The target is an HK97 gp10 family phage protein from Ilumatobacter, and the sequence shown may be just one domain of it. The binder is a nanobody, numbered sequentially along its chain rather than by an antibody scheme.

Target sequence: MKLLFTHFVDSLPADIEANLARAVVTGLDAATELVADGRNETHTSAIDSGLRVNQGLTSLNGAEVRVSGTDRFSTLEISVPWSEPDTGTSKLWAATRFASVVADEVRLAA

Starting nanobody: EVQLVESGGGVVQPGGSLRLSCAASGSIFKDYNMAWYRQAPGKQRELVALINSEGQTNSADSVKGRFTISRVNAKDTVYLQMNSLRPEDTALYYCYMFYFDRGPLLEYWGQGTLVTVSS

The site on the target combines a strand running from Lys2 to Thr6, a helical surface of Leu34, Leu92, Trp93, Thr96 and Arg97, and loop residues including Met1, Trp82, Glu84, Pro85 and Thr89. All structures and binding effects here are computed, not measured in a laboratory. Each mutant is made from, and compared with, the best nanobody so far, called the incumbent.

What does lysine in place of Leu105, in CDR3, do? It is predicted to impair binding severely. Leucine rests against the target's Trp93, whereas the mutant has no reliably modelled binding position. A charged group is probably a poor substitute for hydrocarbon on this aromatic surface.

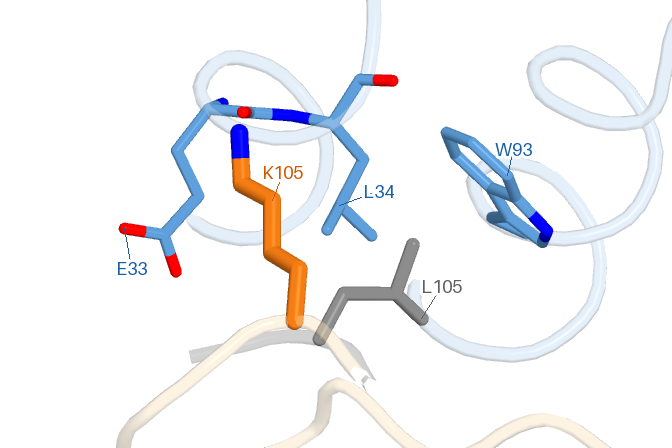
Lysine in place of Leu105, overlaid on the incumbent's pose near target Glu33, Leu34 and Trp93, with the old side chain gray, the new orange and target residues blue. Dashes in these pictures mark polar contacts in a single prediction; the discussion ignores those that don't recur across predictions.

How does lysine in place of Pro104, also in CDR3, fare? The edit is predicted to be neutral. Neither residue touches the target consistently, which may explain the tolerance. Elsewhere, the binder's Tyr37 gains a hydrogen bond to the backbone of target Gly88, while its Glu107 loses contact with target Trp93. Proline stays.

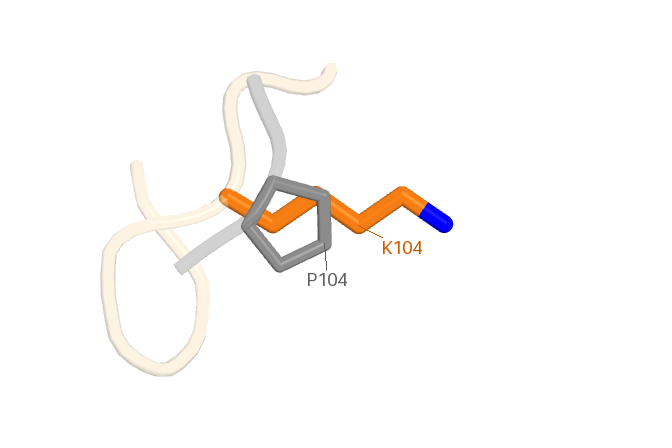
Lysine in place of Pro104, with no target residue near enough to draw.

What follows from histidine in place of Glu54, phenylalanine in place of both Gln56 and Ser59, and valine in place of Tyr96? The mutant scores far below the incumbent, and its placement is uncertain. In the incumbent, CDR2's Glu54 and Gln56 hydrogen-bond to target His7 and the Thr6 backbone respectively, while Ser59 only grazes target Met1. CDR3's Tyr96 hydrogen-bonds to target Thr89 and Trp93. Phenylalanine and valine side chains cannot make such bonds, though no single edit can be blamed.

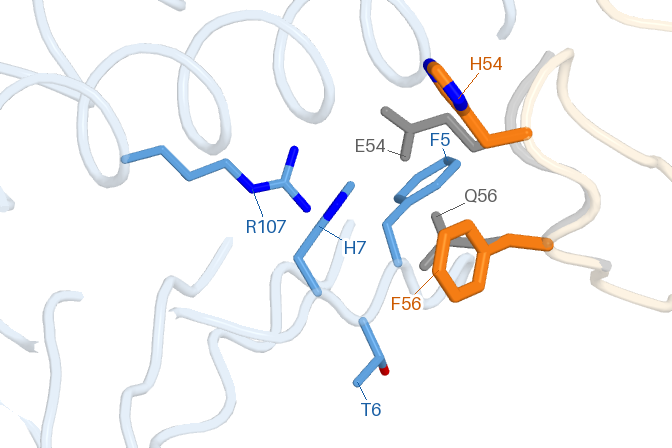
Phenylalanine in place of Gln56 and histidine in place of Glu54, overlaid on the incumbent's pose near target Phe5, Thr6, His7 and Arg107.

What about glutamate in place of Asn58, in CDR2? Predicted binding is sharply reduced, with no dependable pose. Asparagine lies against target Leu3 and Leu4 and hydrogen-bonds to the Leu4 backbone. Glutamate cannot donate a hydrogen bond as an amide can, and it puts charge beside the leucines; either could account for the loss.

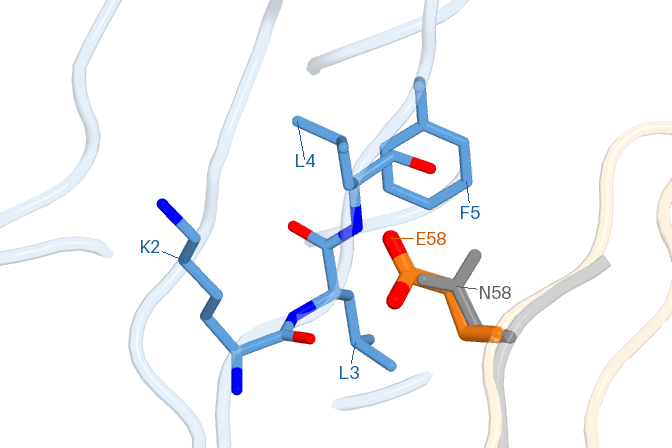
Glutamate in place of Asn58, overlaid on the incumbent's pose near target Lys2, Leu3, Leu4 and Phe5.

How does CDR3 respond to serine in place of Phe98, proline in place of Phe100, glycine in place of Leu105 and aspartate in place of Glu107? By the model, this mutant is far less likely to bind and cannot be placed with confidence. All the original residues contact target Trp93. Phe98 also covers target Leu92 and Thr96, and Phe100 reaches target Leu34 and Arg97. Shrinking them together probably strips away much of the nonpolar cover for this helical surface.

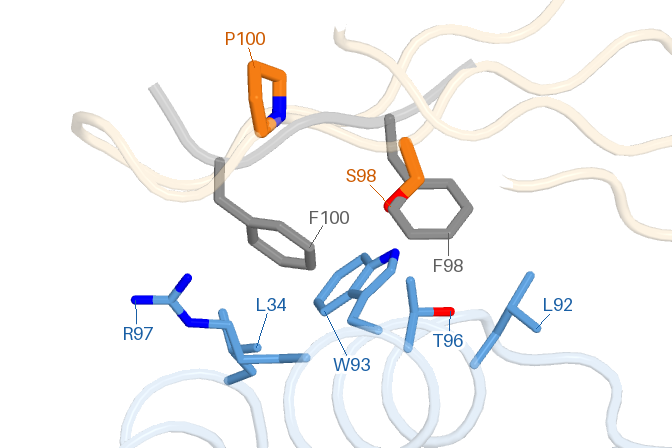
Proline in place of Phe100 and serine in place of Phe98, overlaid on the incumbent's pose near target Leu34, Leu92, Trp93, Thr96 and Arg97.

What comes of leucine in place of both Asp31 and Asn52, glutamine in place of Asn58 and aspartate in place of Glu107? The set is predicted to be deleterious. Position 31, in CDR1, stays clear of the target. Leu52, in CDR2, settles against target Phe5, which asparagine only brushes, and Gln58 preserves the strand contacts and backbone bond. However, the shorter Asp107 hardly reaches target Trp93, and the binder's Glu54 loses its bond to target His7. These losses may contribute, but the edits are not separated.

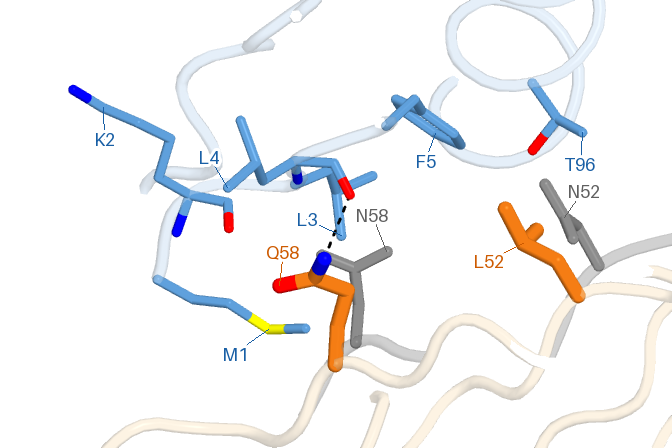
Glutamine in place of Asn58 and leucine in place of Asn52, near target Met1 through Phe5 and Thr96.

What is the effect of methionine in place of Gln56, threonine in place of Tyr96 and isoleucine in place of Glu107? Predicted binding is greatly reduced, and no convincing pose emerges. Methionine lacks the amide suited to bonding with the target's Thr6 backbone, and threonine is probably too short to link target Thr89 and Trp93 as tyrosine does. Glu107, which lies against Trp93, changes too, so the cause remains open.

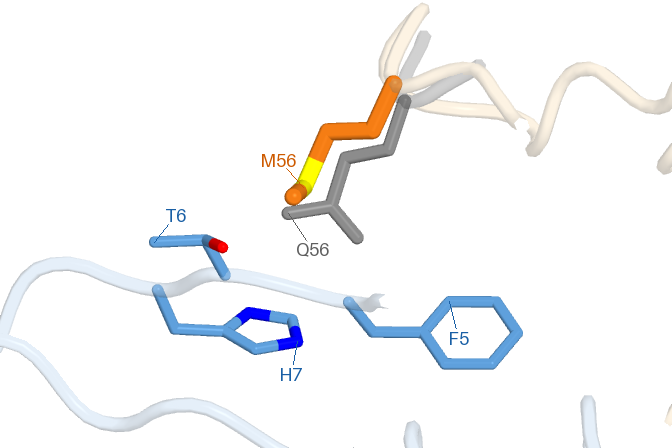
Methionine in place of Gln56, overlaid on the incumbent's pose near target Phe5, Thr6 and His7.

What happens with threonine in place of Asn33, leucine in place of Gln56 and glutamate in place of Asn58? The mutant scores well below the incumbent and has no trustworthy pose. Asn33, in CDR1, only skims target Thr96, but the other edits remove the amides that grip the target's strand. Glu58 is highly deleterious alone in the model, so little can be learned about its companions.

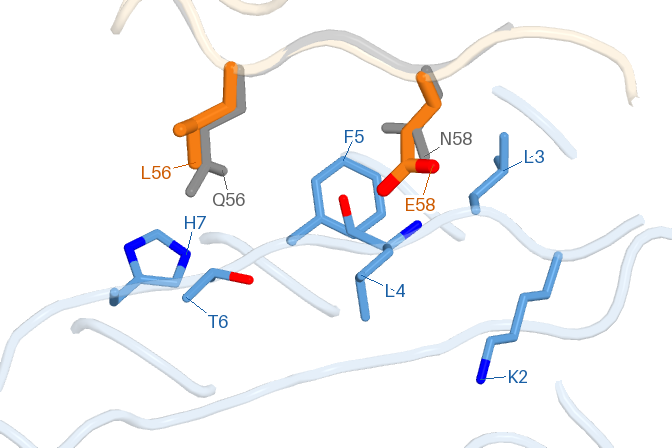
Glutamate in place of Asn58 and leucine in place of Gln56, overlaid on the incumbent's pose near target Lys2 through His7.

How does the nanobody fare with isoleucine in place of Asn58, glutamine in place of Tyr96, valine in place of Phe100 and lysine in place of Glu107? These edits are predicted to impair binding heavily, leaving the pose unresolved. Isoleucine's side chain cannot bond to the target's Leu4 backbone, while two aromatic rings vanish and a charge reverses beside target Trp93. Disturbing the strand and helix contacts together is a plausible cause.

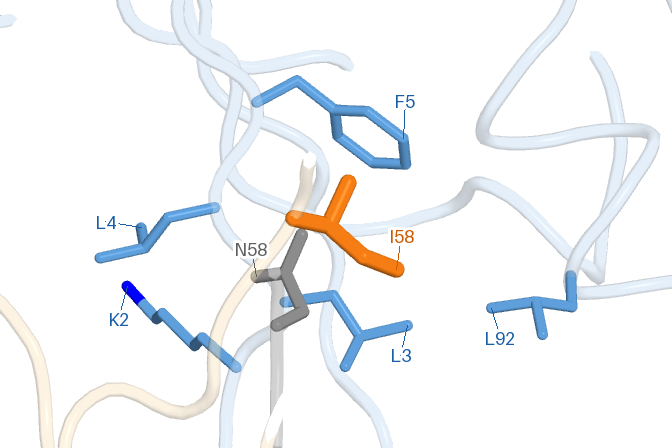
Isoleucine in place of Asn58, near target Lys2 through Phe5 and Leu92.

What results from leucine in place of Asn52, lysine in place of Pro104, methionine in place of Leu105 and aspartate in place of Glu107? Predicted binding is improved, and this mutant becomes the incumbent. Leu52 presses on target Phe5, and Met105 keeps the contact with target Trp93 while extending to Leu34. Asp107 still meets Trp93, and Lys104 makes no lasting contact. The binder's Tyr37 and Leu47 lose touch with target Leu92, and its Leu50 with Phe5. Flexible, nonpolar methionine may fit the helical surface better, but it is not tested alone, and Leu52 and Asp107 also appear in an earlier, lower-scoring mutant.

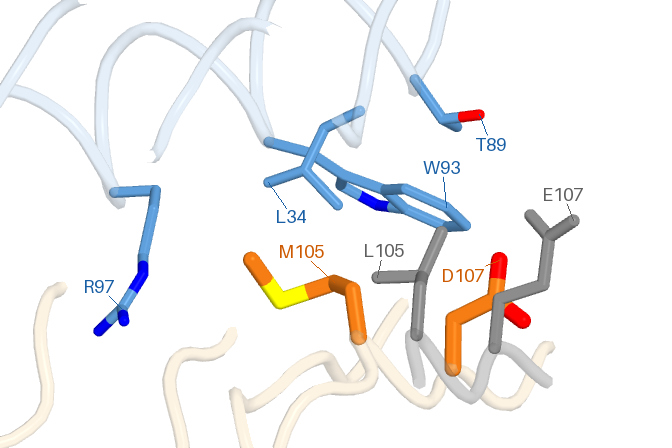
Methionine in place of Leu105 and aspartate in place of Glu107, near target Leu34, Thr89, Trp93 and Arg97.

What does aspartate in place of Glu54 do? The edit is predicted to be beneficial and is carried forward. In the incumbent, Glu54 now only brushes target Thr6 and His7, and the shorter aspartate has no consistent contact. Farther away, the binder's Tyr96 gains contact with target Leu92. A small shift in seating may be involved, but the local contacts do not explain the gain.

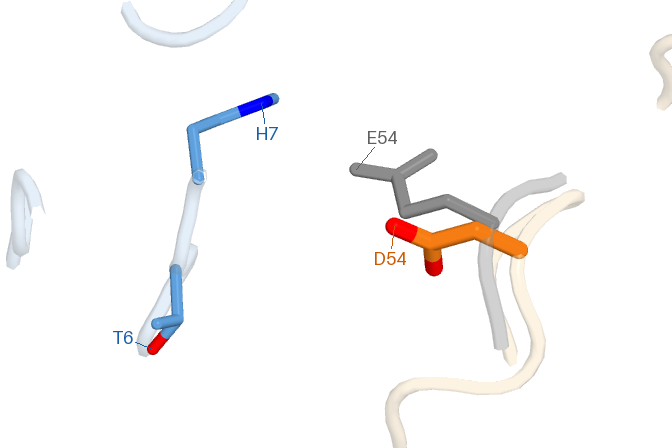
Aspartate in place of Glu54, near target Thr6 and His7.

What about isoleucine in place of Thr57, in CDR2, with arginine in place of Tyr99 and proline in place of Gly103, in CDR3? The mutant is much less likely to bind, by the model, and finds no reliable pose. None of the original residues holds on to the target, so lost contacts offer no explanation. Rigid proline might forbid a CDR3 shape that glycine allows.

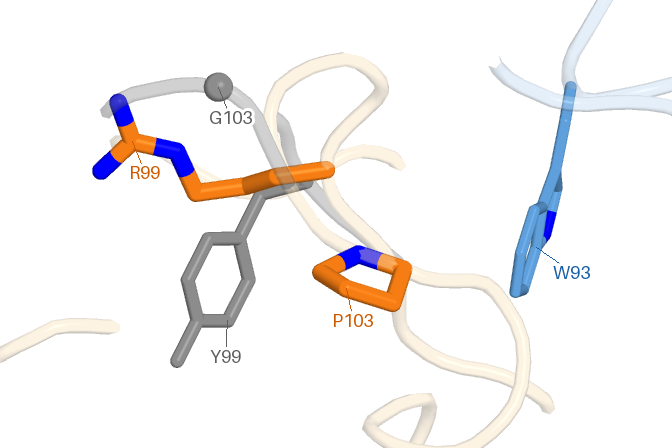
Proline in place of Gly103 and arginine in place of Tyr99, overlaid on the incumbent's pose near target Trp93.

What follows from glycine in place of Gln56, aspartate in place of both Asn58 and Tyr96, and isoleucine in place of Phe98? The combination is predicted to be strongly deleterious, with no credible pose. It removes the amides bonded to the target's Thr6 and Leu4 backbone, along with the rings covering target Leu92 and Trp93. The new negative charges probably suit these largely nonpolar surroundings poorly, though each edit's share is unknown.

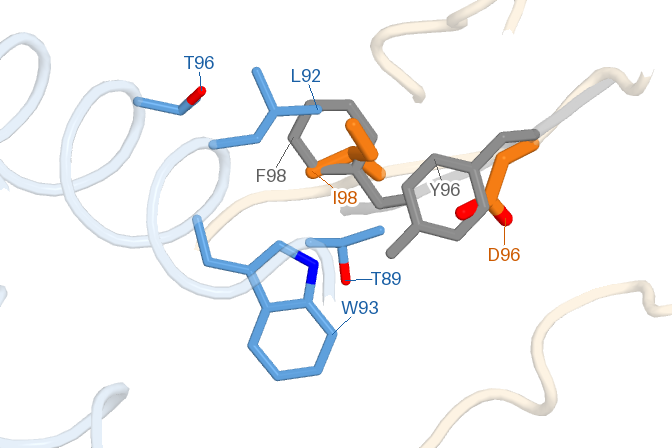
Isoleucine in place of Phe98 and aspartate in place of Tyr96, overlaid on the incumbent's pose near target Thr89, Leu92, Trp93 and Thr96.

How does isoleucine in place of Thr57 fare alone? Predicted binding is essentially unchanged, and threonine is retained. Neither side chain engages the target, although the neighbors on both sides do. This suggests that the earlier loss involving Ile57 depends on Arg99, Pro103 or the combination.

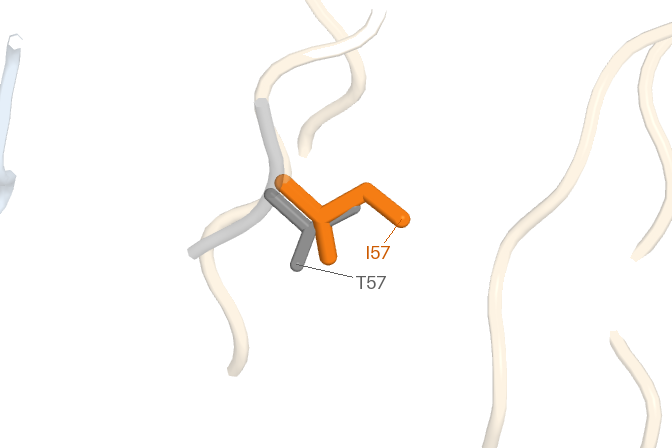
Isoleucine in place of Thr57, with no target residue close enough to show.

What comes of serine in place of Lys30 and leucine in place of Asp31, in CDR1, with arginine in place of Tyr99? The mutant scores above the incumbent and replaces it. None of these positions has a stable target contact before or after. In the binder's framework, however, Glu46 now rests on target Glu84, and the Leu47 backbone hydrogen-bonds to that residue. The benefit appears indirect and cannot be assigned to one edit. Since Arg99 is tolerated here, Pro103 becomes the likelier cause of the earlier loss.

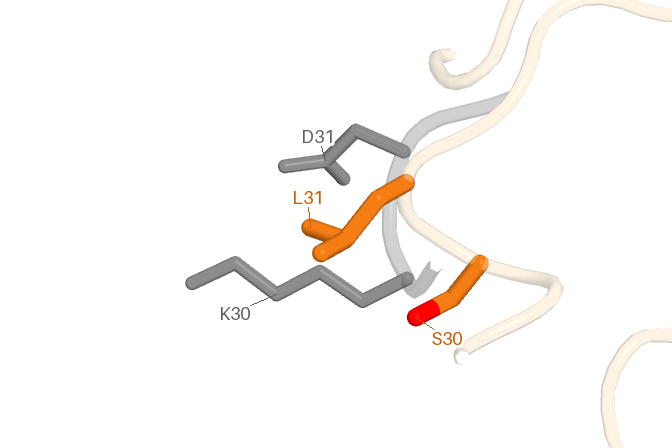
Serine in place of Lys30 and leucine in place of Asp31, with no target residue within drawing range.

What happens with leucine in place of Phe98, valine in place of Phe100 and aspartate in place of Lys104? Predicted binding is drastically reduced, and the pose becomes uncertain. In the incumbent, Phe98 covers target Leu92 and Thr96, Phe100 covers target Leu34 and Arg97, and Lys104 just grazes Leu34. Smaller aliphatic groups may be unable to fill the space the rings occupy, though the charge reversal could also matter.

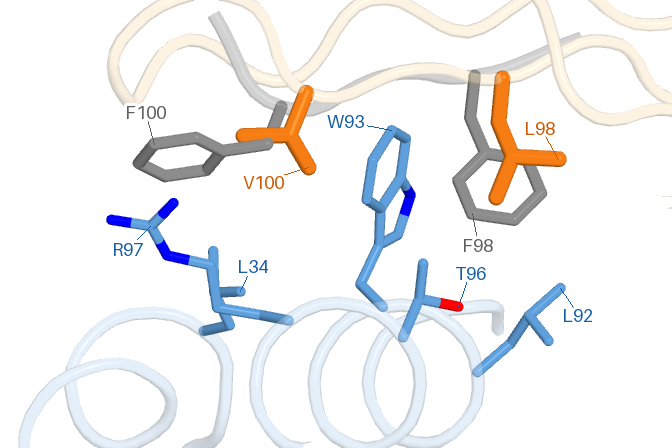
Leucine in place of Phe98 and valine in place of Phe100, near target Leu34, Leu92, Trp93, Thr96 and Arg97.

What is the effect of alanine in place of Ser59, valine in place of Phe100 and proline in place of Lys104? This mutant scores far below the incumbent. Ala59 skims target Met1 as serine does, and Pro104 makes no regular contact. Val100 touches target Trp93, Thr96 and Arg97 but no longer reaches Leu34, and the backbones of Val100 and Gly103 hydrogen-bond to Arg97. In the framework, Gln44 moves from target Pro85 to Thr87, and the links to target Glu84 disappear. The new contacts seem not to compensate for those lost. Valine is the main suspect, since every mutant carrying it fares poorly, but it is never isolated.

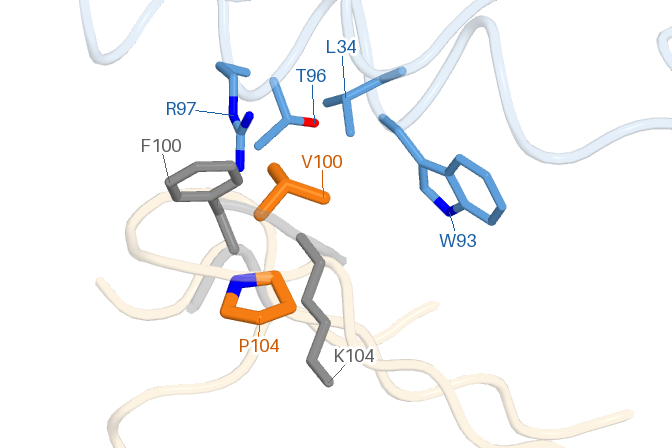
Valine in place of Phe100 and proline in place of Lys104, near target Leu34, Trp93, Thr96 and Arg97.

What results from glutamate in place of Asp54, isoleucine in place of Asn58 and proline in place of Met105? The edits are predicted to impair binding. Ile58 still lies against target Leu3 but loses the Leu4 backbone bond. Pro105 keeps contact with target Leu34 and Trp93, while Glu54 only brushes target His7. The binder's Leu50 leaves target Leu92, though its Gln56 gains target Phe5 and its Phe100 gains Trp93 and Thr96. The missing bond and the reversal of the earlier gain at position 54 may both contribute.

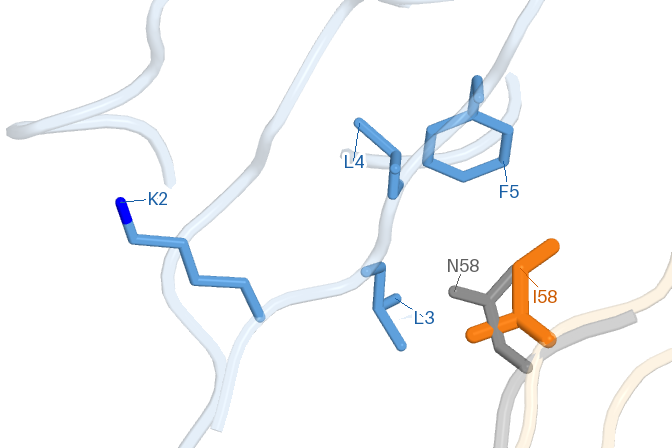
Isoleucine in place of Asn58, near target Lys2, Leu3, Leu4 and Phe5.

The best design overall therefore carries Ser30, Leu31, Leu52, Asp54, Arg99, Lys104, Met105 and Asp107. It scores far above the starting nanobody, and its interface is predicted with confidence.

Best nanobody: EVQLVESGGGVVQPGGSLRLSCAASGSIFSLYNMAWYRQAPGKQRELVALILSDGQTNSADSVKGRFTISRVNAKDTVYLQMNSLRPEDTALYYCYMFRFDRGKMLDYWGQGTLVTVSS

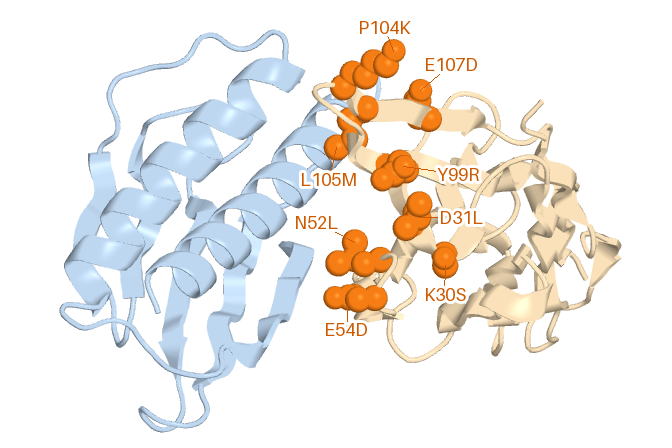
The whole final complex, with the target pale blue, the binder pale orange and side chains that differ from the start as orange spheres.

The predictions favor a binder that pairs hydrogen bonds along the target's strand with nonpolar cover over its helices. On the strand side, they favor the amides of Asn58 and Gln56 against the backbone of target Leu4 and Thr6, with Leu52 on target Phe5 and the short Asp54 nearby. On the helical side, they favor Tyr96 bonding to target Thr89 and Trp93, aromatic rings at 98 and 100, and a nonpolar residue such as methionine at 105, with Asp107 also against Trp93. The framework completes the modelled interface: Tyr37, Gln44, Glu46, Leu47, Asp61 and Trp109 meet target Leu92 and the surrounding loops.

The clearest edits to avoid, by the model, are glutamate at 58 and lysine at 105, each highly deleterious alone. Replacing Gln56, shrinking the aromatics at 96, 98 and 100, or putting proline at 103 is also disfavored, although that evidence comes only from combined edits. Positions 57 and 104 tolerate the single edits tried, but a residue that never touches the target can still shift predicted binding.